# Substitutions in a minibinder against RNA 2',3'-cyclic phosphodiesterase

The target is an RNA 2',3'-cyclic phosphodiesterase from Alphaproteobacteria.

Target sequence: MSHRLFAALPVPDAVAERLLPLRTDLFGARWRQREHFHITLHFYGSVEIEMAEEIAQALEQVSQPMMQLQVDGVGWFGRKEPHLIHARIASDPALDELAEDCRRIARRLGLKTEARAFRPHITLAYCHHTPLADVMTWSETYQTLKTSSFMADEFHLYESFTGSRRQSRYQVQASYRLG

Starting binder sequence: RRLLAIEEAKIDLEDGFKEAYYLSQGYLTTKDLEKIFKDVLGDTPIQRELTKAAKELDDTVDLDEAIDMMQKVMDAQ

Backbone model:
Amino acid sequence: MSHRLFAALPVPDAVAERLLPLRTDLFGARWRQREHFHITLHFYGSVEIEMAEEIAQALEQVSQPMMQLQVDGVGWFGRKEPHLIHARIASDPALDELAEDCRRIARRLGLKTEARAFRPHITLAYCHHTPLADVMTWSETYQTLKTSSFMADEFHLYESFTGSRRQSRYQVQASYRLG
Amino acid sequence: RRLLAIEEAKIDLEDGFKEAYYLSQGYLTTKDLEKIFKDVLGDTPIQRELTKAAKELDDTVDLDEAIDMMQKVMDAQ
């Protein structure tokens, strides 16, 4: 049986409360629920239980400080059509290092990895036939979104289950302290 | 109702692809596709057809390619 795993920071309640009102009447948007909010560090993919245990154990070796993070603006991903819309996380070198540590663990364990730019974000919605102009208008409306800084003092290894009826489910498999 | 169920499944599959693709920050594998097919569709003839079609793709696939393949297979049902 395979397990679909990723490492991520949880989103605090106070931050989530600032993001939920961004859910407006945007055509084709399938808005994420509060329990889906996270900041992905690295996606390990679908792995067998033995590799899942190795990943969980290896992540115990990550040593990074607690860090102050902040939501700063919104955006979207997609080329011709928007695929998703998101809240941006302000640049932070400690966050970049944490994501790189999580990626190095995958490489050390022989998992396939890509050297892609780390773009920390919180996914707010997946887009289905949402006009680009509508996404651009939404983005301009919320471009100045900025939360208070929040302390990240832990990250989790999550298992992802793609849900029936439009809902993914995330289950914490392990937790790791920062600092 | 059955037509609506097929359309809902297509949307659920597409969301799963987008999730895996953007969780990896631009990296989608055929293993991810097969897991998503089983999660959304269960052990069904459609799921087995999708898995067969996915095995003809490269081990690493583009998001639009995965969506197009899925839509072709589902639309043939």

All structures and outcomes described here are computed predictions, not experimental measurements.

## 1. I11L

I11L, placed in the starting binder, favorably shifts predicted binding. In helix 1, leucine rests against target R30 and H128, as isoleucine does. Elsewhere, binder E8 gains a salt bridge to target R30, and binder Q25 gains contact with target R116. Leucine branches farther from the backbone and may fit more comfortably, though its own contacts do not explain the gain. This variant becomes the parent sequence.

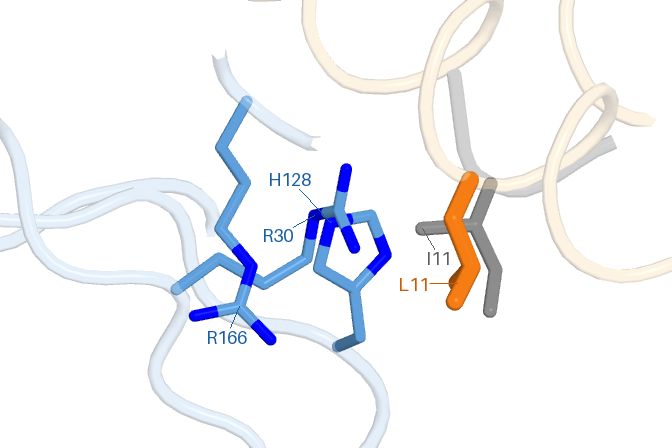
I11L beside target R30 and H128, with the old side chain in gray, the new one in orange and target residues in blue. Each close-up shows one of several predicted models, with close polar atoms joined by dashes; the text goes by what most predictions agree on, which may be fewer bonds.

## 2. E19I

For the E19I variant, the interface is predicted to bind worse than the parent's. Binder E19, in helix 1, forms salt bridges with target R4 and R32, hydrogen bonds to target S160 and Y170, and lies against that tyrosine. Isoleucine trades all of this for contact with target Y126, and is probably too short to reach across the site. The parent sequence keeps E19.

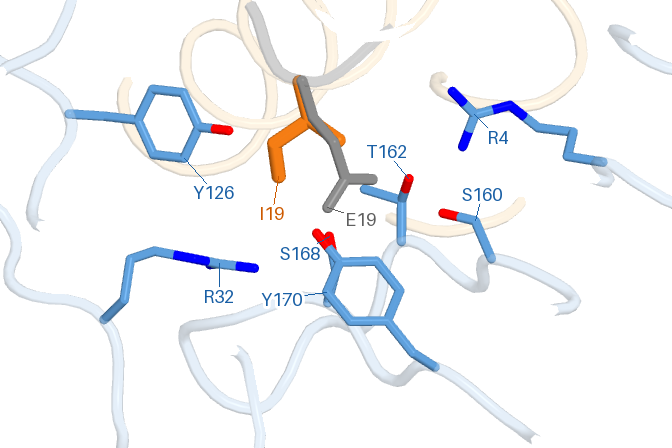
E19I among target R4, R32, Y126, S160 and Y170.

## 3. E8Q/L11E/D39S

In silico, the E8Q/L11E/D39S variant's affinity declines relative to the parent sequence. In helix 1, the salt bridge to target R30 passes from binder position 8 to position 11. In helix 2, S39 preserves the hydrogen bond to the backbone of target T162. Binder E19 also loses its bond to target S160, and binder D32 its contact with target F43. The cause is not isolated, and none of the substitutions is kept.

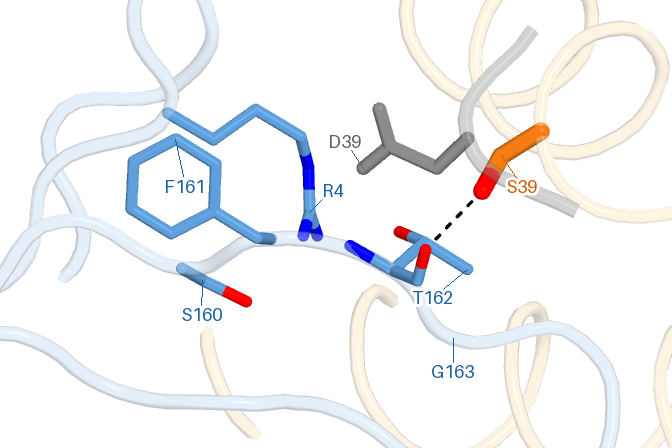
D39S near target R4, F161 and T162.

## 4. K18I/E19F

With K18I/E19F introduced, the binder's modelled affinity rises. I18 gives up lysine's hydrogen bond to the backbone of target C127, but adds target L84 to its contacts with H83 and Y126. F19 exchanges glutamate's polar network for packing against target F6, F43, Y126, S160 and Y170. A large ring plausibly fills this aromatic site better than isoleucine does, although the two substitutions are not separated here. Both enter the parent sequence.

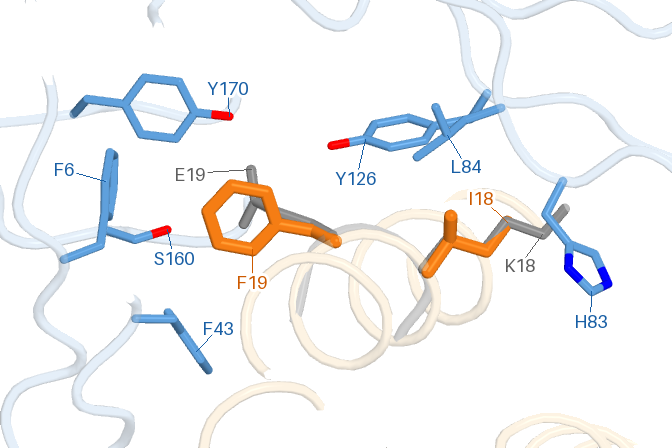
K18I/E19F with target F6, F43, H83, L84, Y126 and Y170.

## 5. A20T/L23M/Q25G

For A20T/L23M/Q25G, computed binding shows a gain over the parent sequence. In helix 1, T20 stays against target F43 and adds a hydrogen bond to target R4, which alanine's side chain cannot make. M23 retains leucine's contacts with target T40 and F43, while loop residue G25 only grazes target R116. Binder D32, K35 and I36 also engage target R4, so the benefit may come from surrounding that arginine. All three substitutions carry forward.

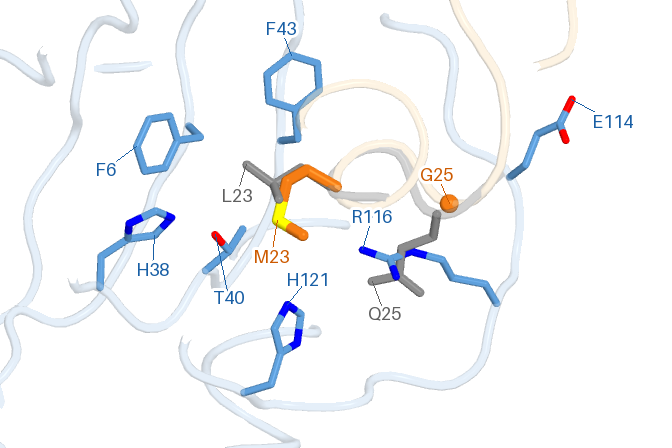
L23M/Q25G near target T40, F43 and R116.

## 6. D12E/M23S/K35R

Placing D12E/M23S/K35R in the parent sequence shifts predicted binding sharply for the worse. The variant cannot be reliably positioned on the target, so its contacts are unknown. In the parent, binder D12 pairs with target R30 and bonds to the backbone of target R165 and R166. Binder M23 meets target T40 and F43, and binder K35 meets target R4. A longer acid could disturb the backbone bonds, and serine could leave a gap. The variant is dropped.

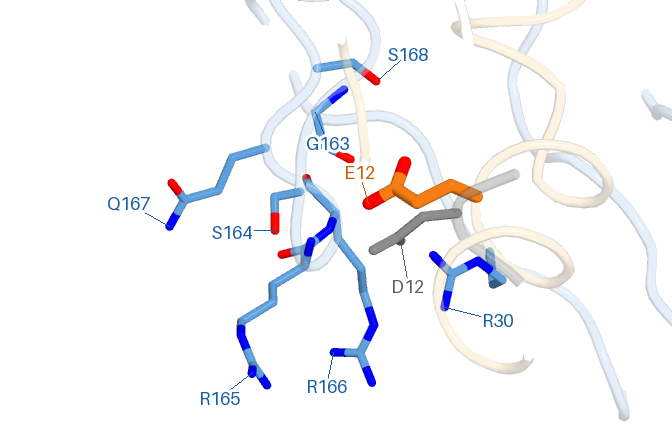
D12E laid onto the parent's pose, near target R30, S164, R165 and R166.

## 7. E8Q/Y27F/K31N

The E8Q/Y27F/K31N interface is expected to bind about as well as the parent's. Loop residue F27 lies against target K112 and E114 just as tyrosine does, suggesting that the hydroxyl matters little. Binder position 31 remains marginal to target S46. The salt bridges from binder E8 to target R30 and from binder D32 to target R4 disappear without evident net cost. The parent sequence is unchanged.

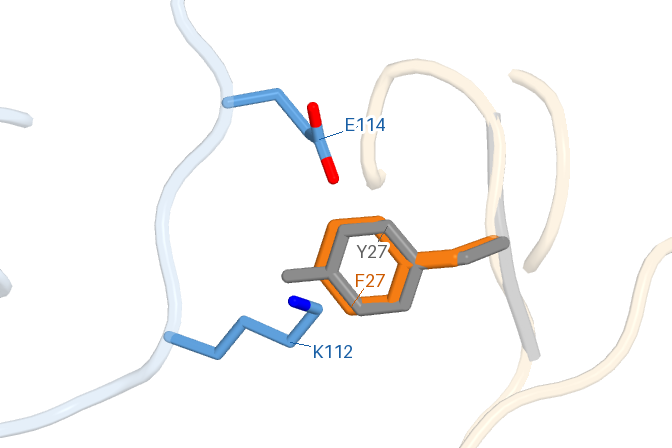
Y27F beside target K112 and E114.

## 8. L11G/V40A

The L11G/V40A variant's computed affinity declines relative to the parent sequence. Both substitutions remove hydrophobic bulk: G11 scarcely reaches target R30 and H128, and A40, in helix 2, loses valine's close fit with target T162. Glycine may also destabilize helix 1. Either change could be responsible, and neither is kept.

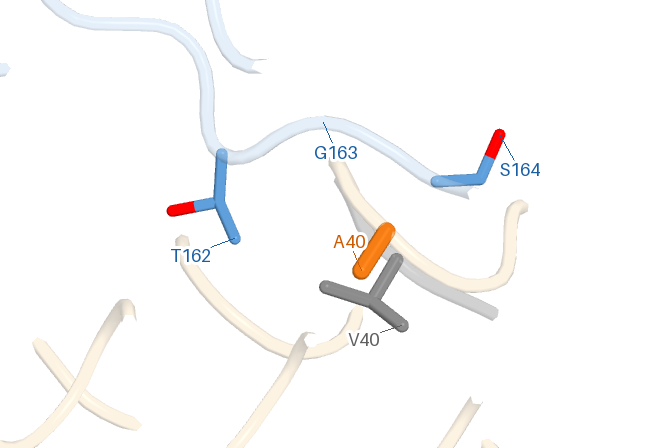
V40A near target T162, G163 and S164.

## 9. L11F/D32L

With L11F/D32L introduced, predicted affinity falls steeply. F11 keeps leucine's partners, target R30 and H128. In helix 2, L32 contacts target F43 and G45 but cannot reproduce aspartate's salt bridge to target R4 or its hydrogen bonds to target S46. Binder T20 and K35 also release target R4, although binder D39 now pairs with it. The disrupted polar network is a likely cause, but F11 may contribute. The parent sequence stands.

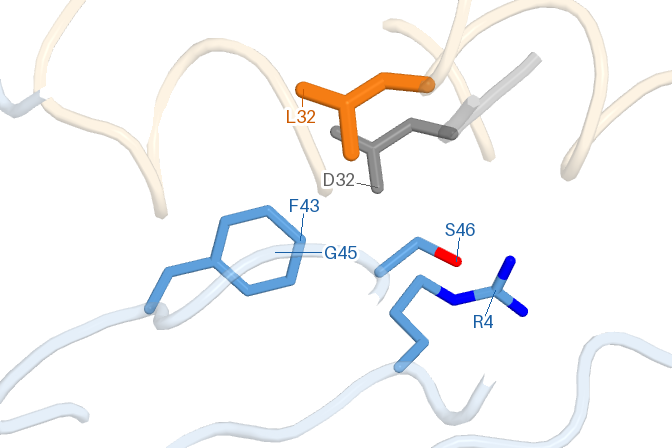
D32L among target R4, F43, G45 and S46.

## 10. F19E/K35S/D64E

For F19E/K35S/D64E, modelled binding comes out ahead of the parent sequence. The restored E19 hydrogen bonds to target Y126, S160 and Y170 while lying against both tyrosines. In helix 2, S35 gains a hydrogen bond to target R4, and binder D39 replaces D32 as that arginine's salt-bridge partner. Binder M23 shifts from target T40 toward F6 and H38. E64, in helix 4, makes no lasting contact.

Glutamate may suit this rearranged neighborhood, but the combined result does not show that it beats phenylalanine on its own. All three substitutions join the parent sequence.

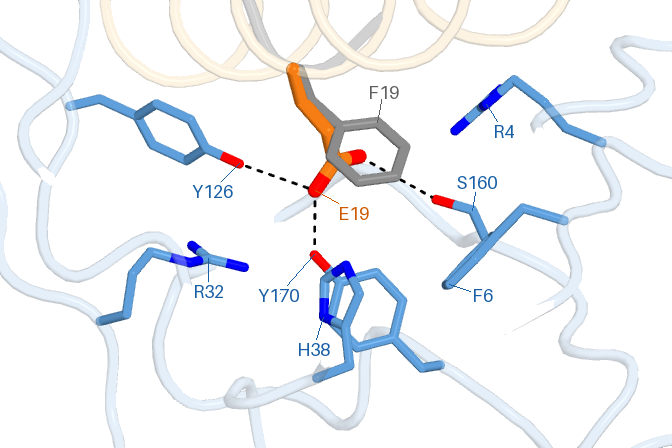
F19E with target R4, F6, Y126, S160 and Y170.

## 11. I18K/M23K

I18K/M23K, placed in the parent sequence, leaves predicted binding about where it was. K18 trades contact with target L84 for a hydrogen bond to the backbone of target C127. K23 runs along target F6 and F43 and bonds to target H38 and T40. Lysine's long hydrocarbon stem may stand in for methionine while its amine finds polar partners. Neither substitution is adopted.

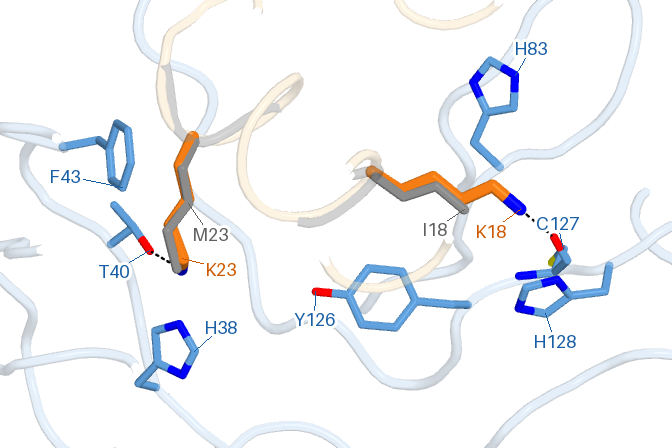
I18K/M23K with target H38, T40, F43, H83, Y126 and C127.

## 12. I6L/I18K/K31A

For I6L/I18K/K31A, the modelled interface binds much as the parent's does. Binder position 6 has no stable target contact with either side chain, and position 31 only brushes target S46. K18 again exchanges packing with target L84 for a bond to target C127, apparently an even trade. The parent sequence is retained.

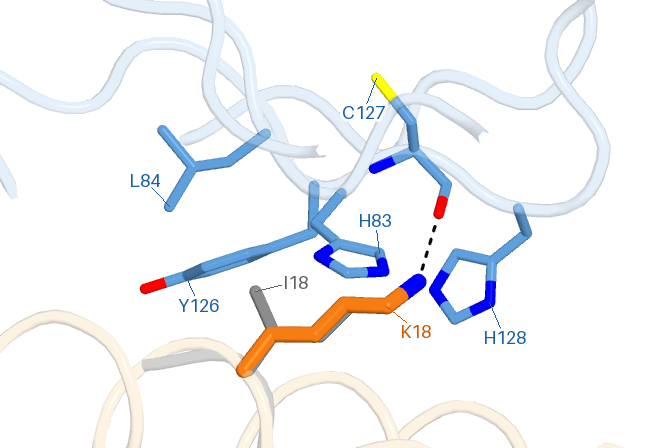
I18K beside target H83, L84, Y126 and C127.

## 13. L11Y/E19D/L63G

In silico, the L11Y/E19D/L63G variant's affinity drops far below that of the parent sequence. Y11 still meets target R30 and H128. The shorter D19 keeps hydrogen bonds to target Y126 and Y170, but loses both the bond to target S160 and the packing against Y170. In helix 4, G63 loses contact with target H83, which binder E64 now engages. Reduced reach at position 19 would fit the E19I result, though the other substitutions may matter as much. None is kept.

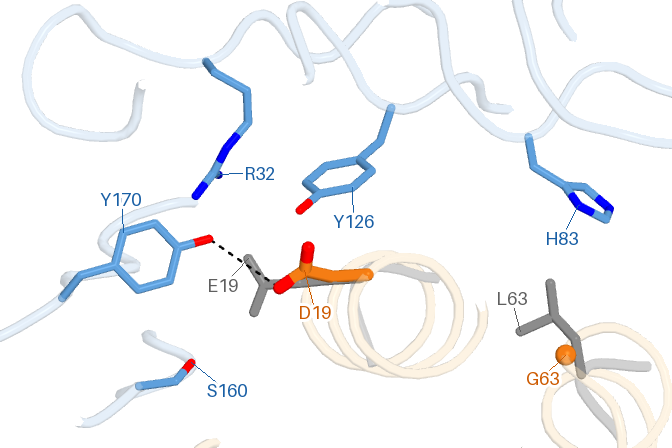
E19D/L63G with target H83, Y126, S160 and Y170.

## 14. I18K/T60L

With I18K/T60L introduced, expected affinity holds roughly steady. K18 once more swaps target L84 for the backbone of target C127. Binder loop position 60 leans on target K112 as either threonine or leucine, so the larger side chain finds no new partner. The parent sequence stays as it is.

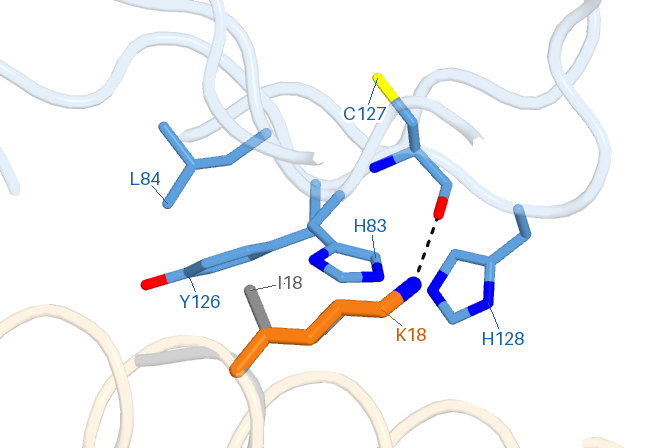
I18K near target L84, Y126, C127 and H128.

## 15. D15P/Y22I/D39R

For D15P/Y22I/D39R, predicted binding shows a large loss relative to the parent sequence. No dependable bound arrangement emerges, so explanations rest on the parent's contacts. There, binder D15 pairs with target R30 and bonds to target H128. Binder Y22 nestles against target F77, H83 and L84, bonding to H83 and the G78 backbone, and binder D39 pairs with target R4.

Proline probably distorts helix 1, isoleucine lacks tyrosine's ring and hydroxyl, and arginine would face a like charge. These effects cannot be separated, and the variant is discarded.

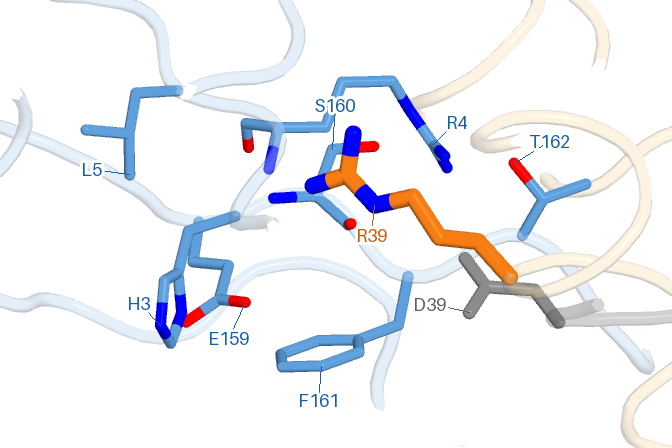
D39R laid onto the parent's pose, near target R4, F161 and T162.

## 16. G26E

Placing G26E in the parent sequence leaves computed binding essentially unchanged. This loop glycine only skims target R116, whereas glutamate forms salt bridges with target R79, R116 and R119. The new contacts bring no clear benefit, perhaps because shedding water and ordering flexible side chains offset the attraction. The parent sequence keeps G26.

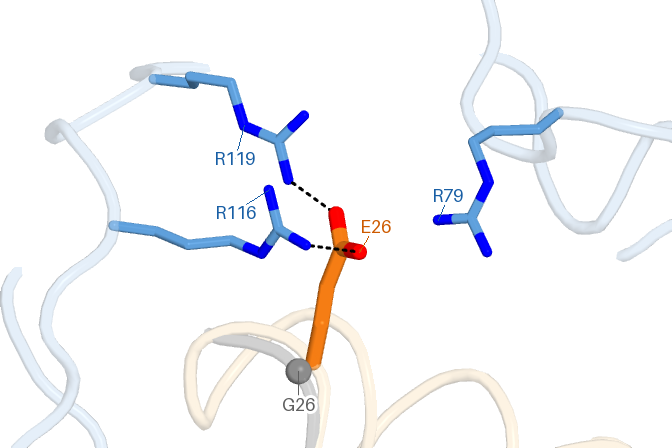
G26E among target R79, R116 and R119.

## The best design and what the target favors

Variant 10 is the best overall, with predicted binding far better than the starting design's and a confidently modelled interface. It carries I11L/K18I/A20T/L23M/Q25G/K35S/D64E, with position 19 back at its original glutamate.

Final binder sequence: RRLLAIEEAKLDLEDGFIETYYMSGGYLTTKDLESIFKDVLGDTPIQRELTKAAKELDDTVDLEEAIDMMQKVMDAQ

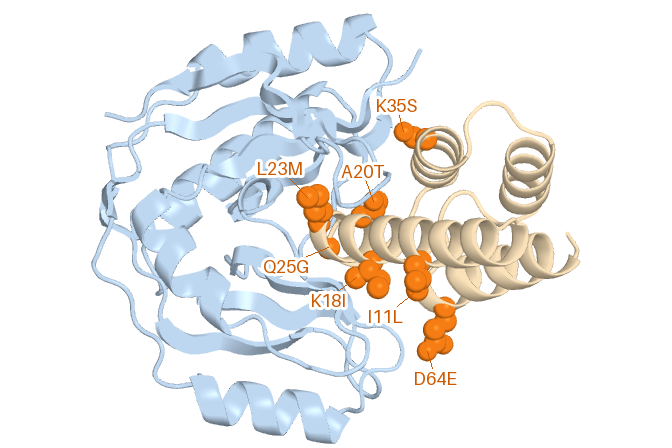
The final complex, with the target in pale blue, the binder in pale orange and side chains that differ from the start as orange spheres.

The predictions favor an interface carried mainly by binder helix 1. Leucine suits position 11, against target R30 and H128, while binder D12 and D15 pair with that arginine. Position 19 appears to need enough reach to lie against target Y170, which glutamate and phenylalanine both provide. Binder Y22 covers target F77, H83 and L84, and position 23 accommodates a long side chain, methionine or lysine, beside target F6 and F43. Position 18 accepts isoleucine or lysine.

In helix 2, the favored arrangement is largely polar: binder D32 bonds to target S46, and binder S35 and D39 hold target R4, while binder V40 adds packing against target T162. Binder positions 6, 8, 26, 27, 31 and 60 appear tolerant, and extra salt bridges from position 26 offer no predicted advantage.

The predictions disfavor isoleucine at position 19. Less certainly, since these changes come in combinations, they argue against shrinking binder positions 11, 19, 22, 23, 40 or 63, placing an aromatic or acidic residue at 11, lengthening D12, putting proline in helix 1, or removing the acids at 32 and 39.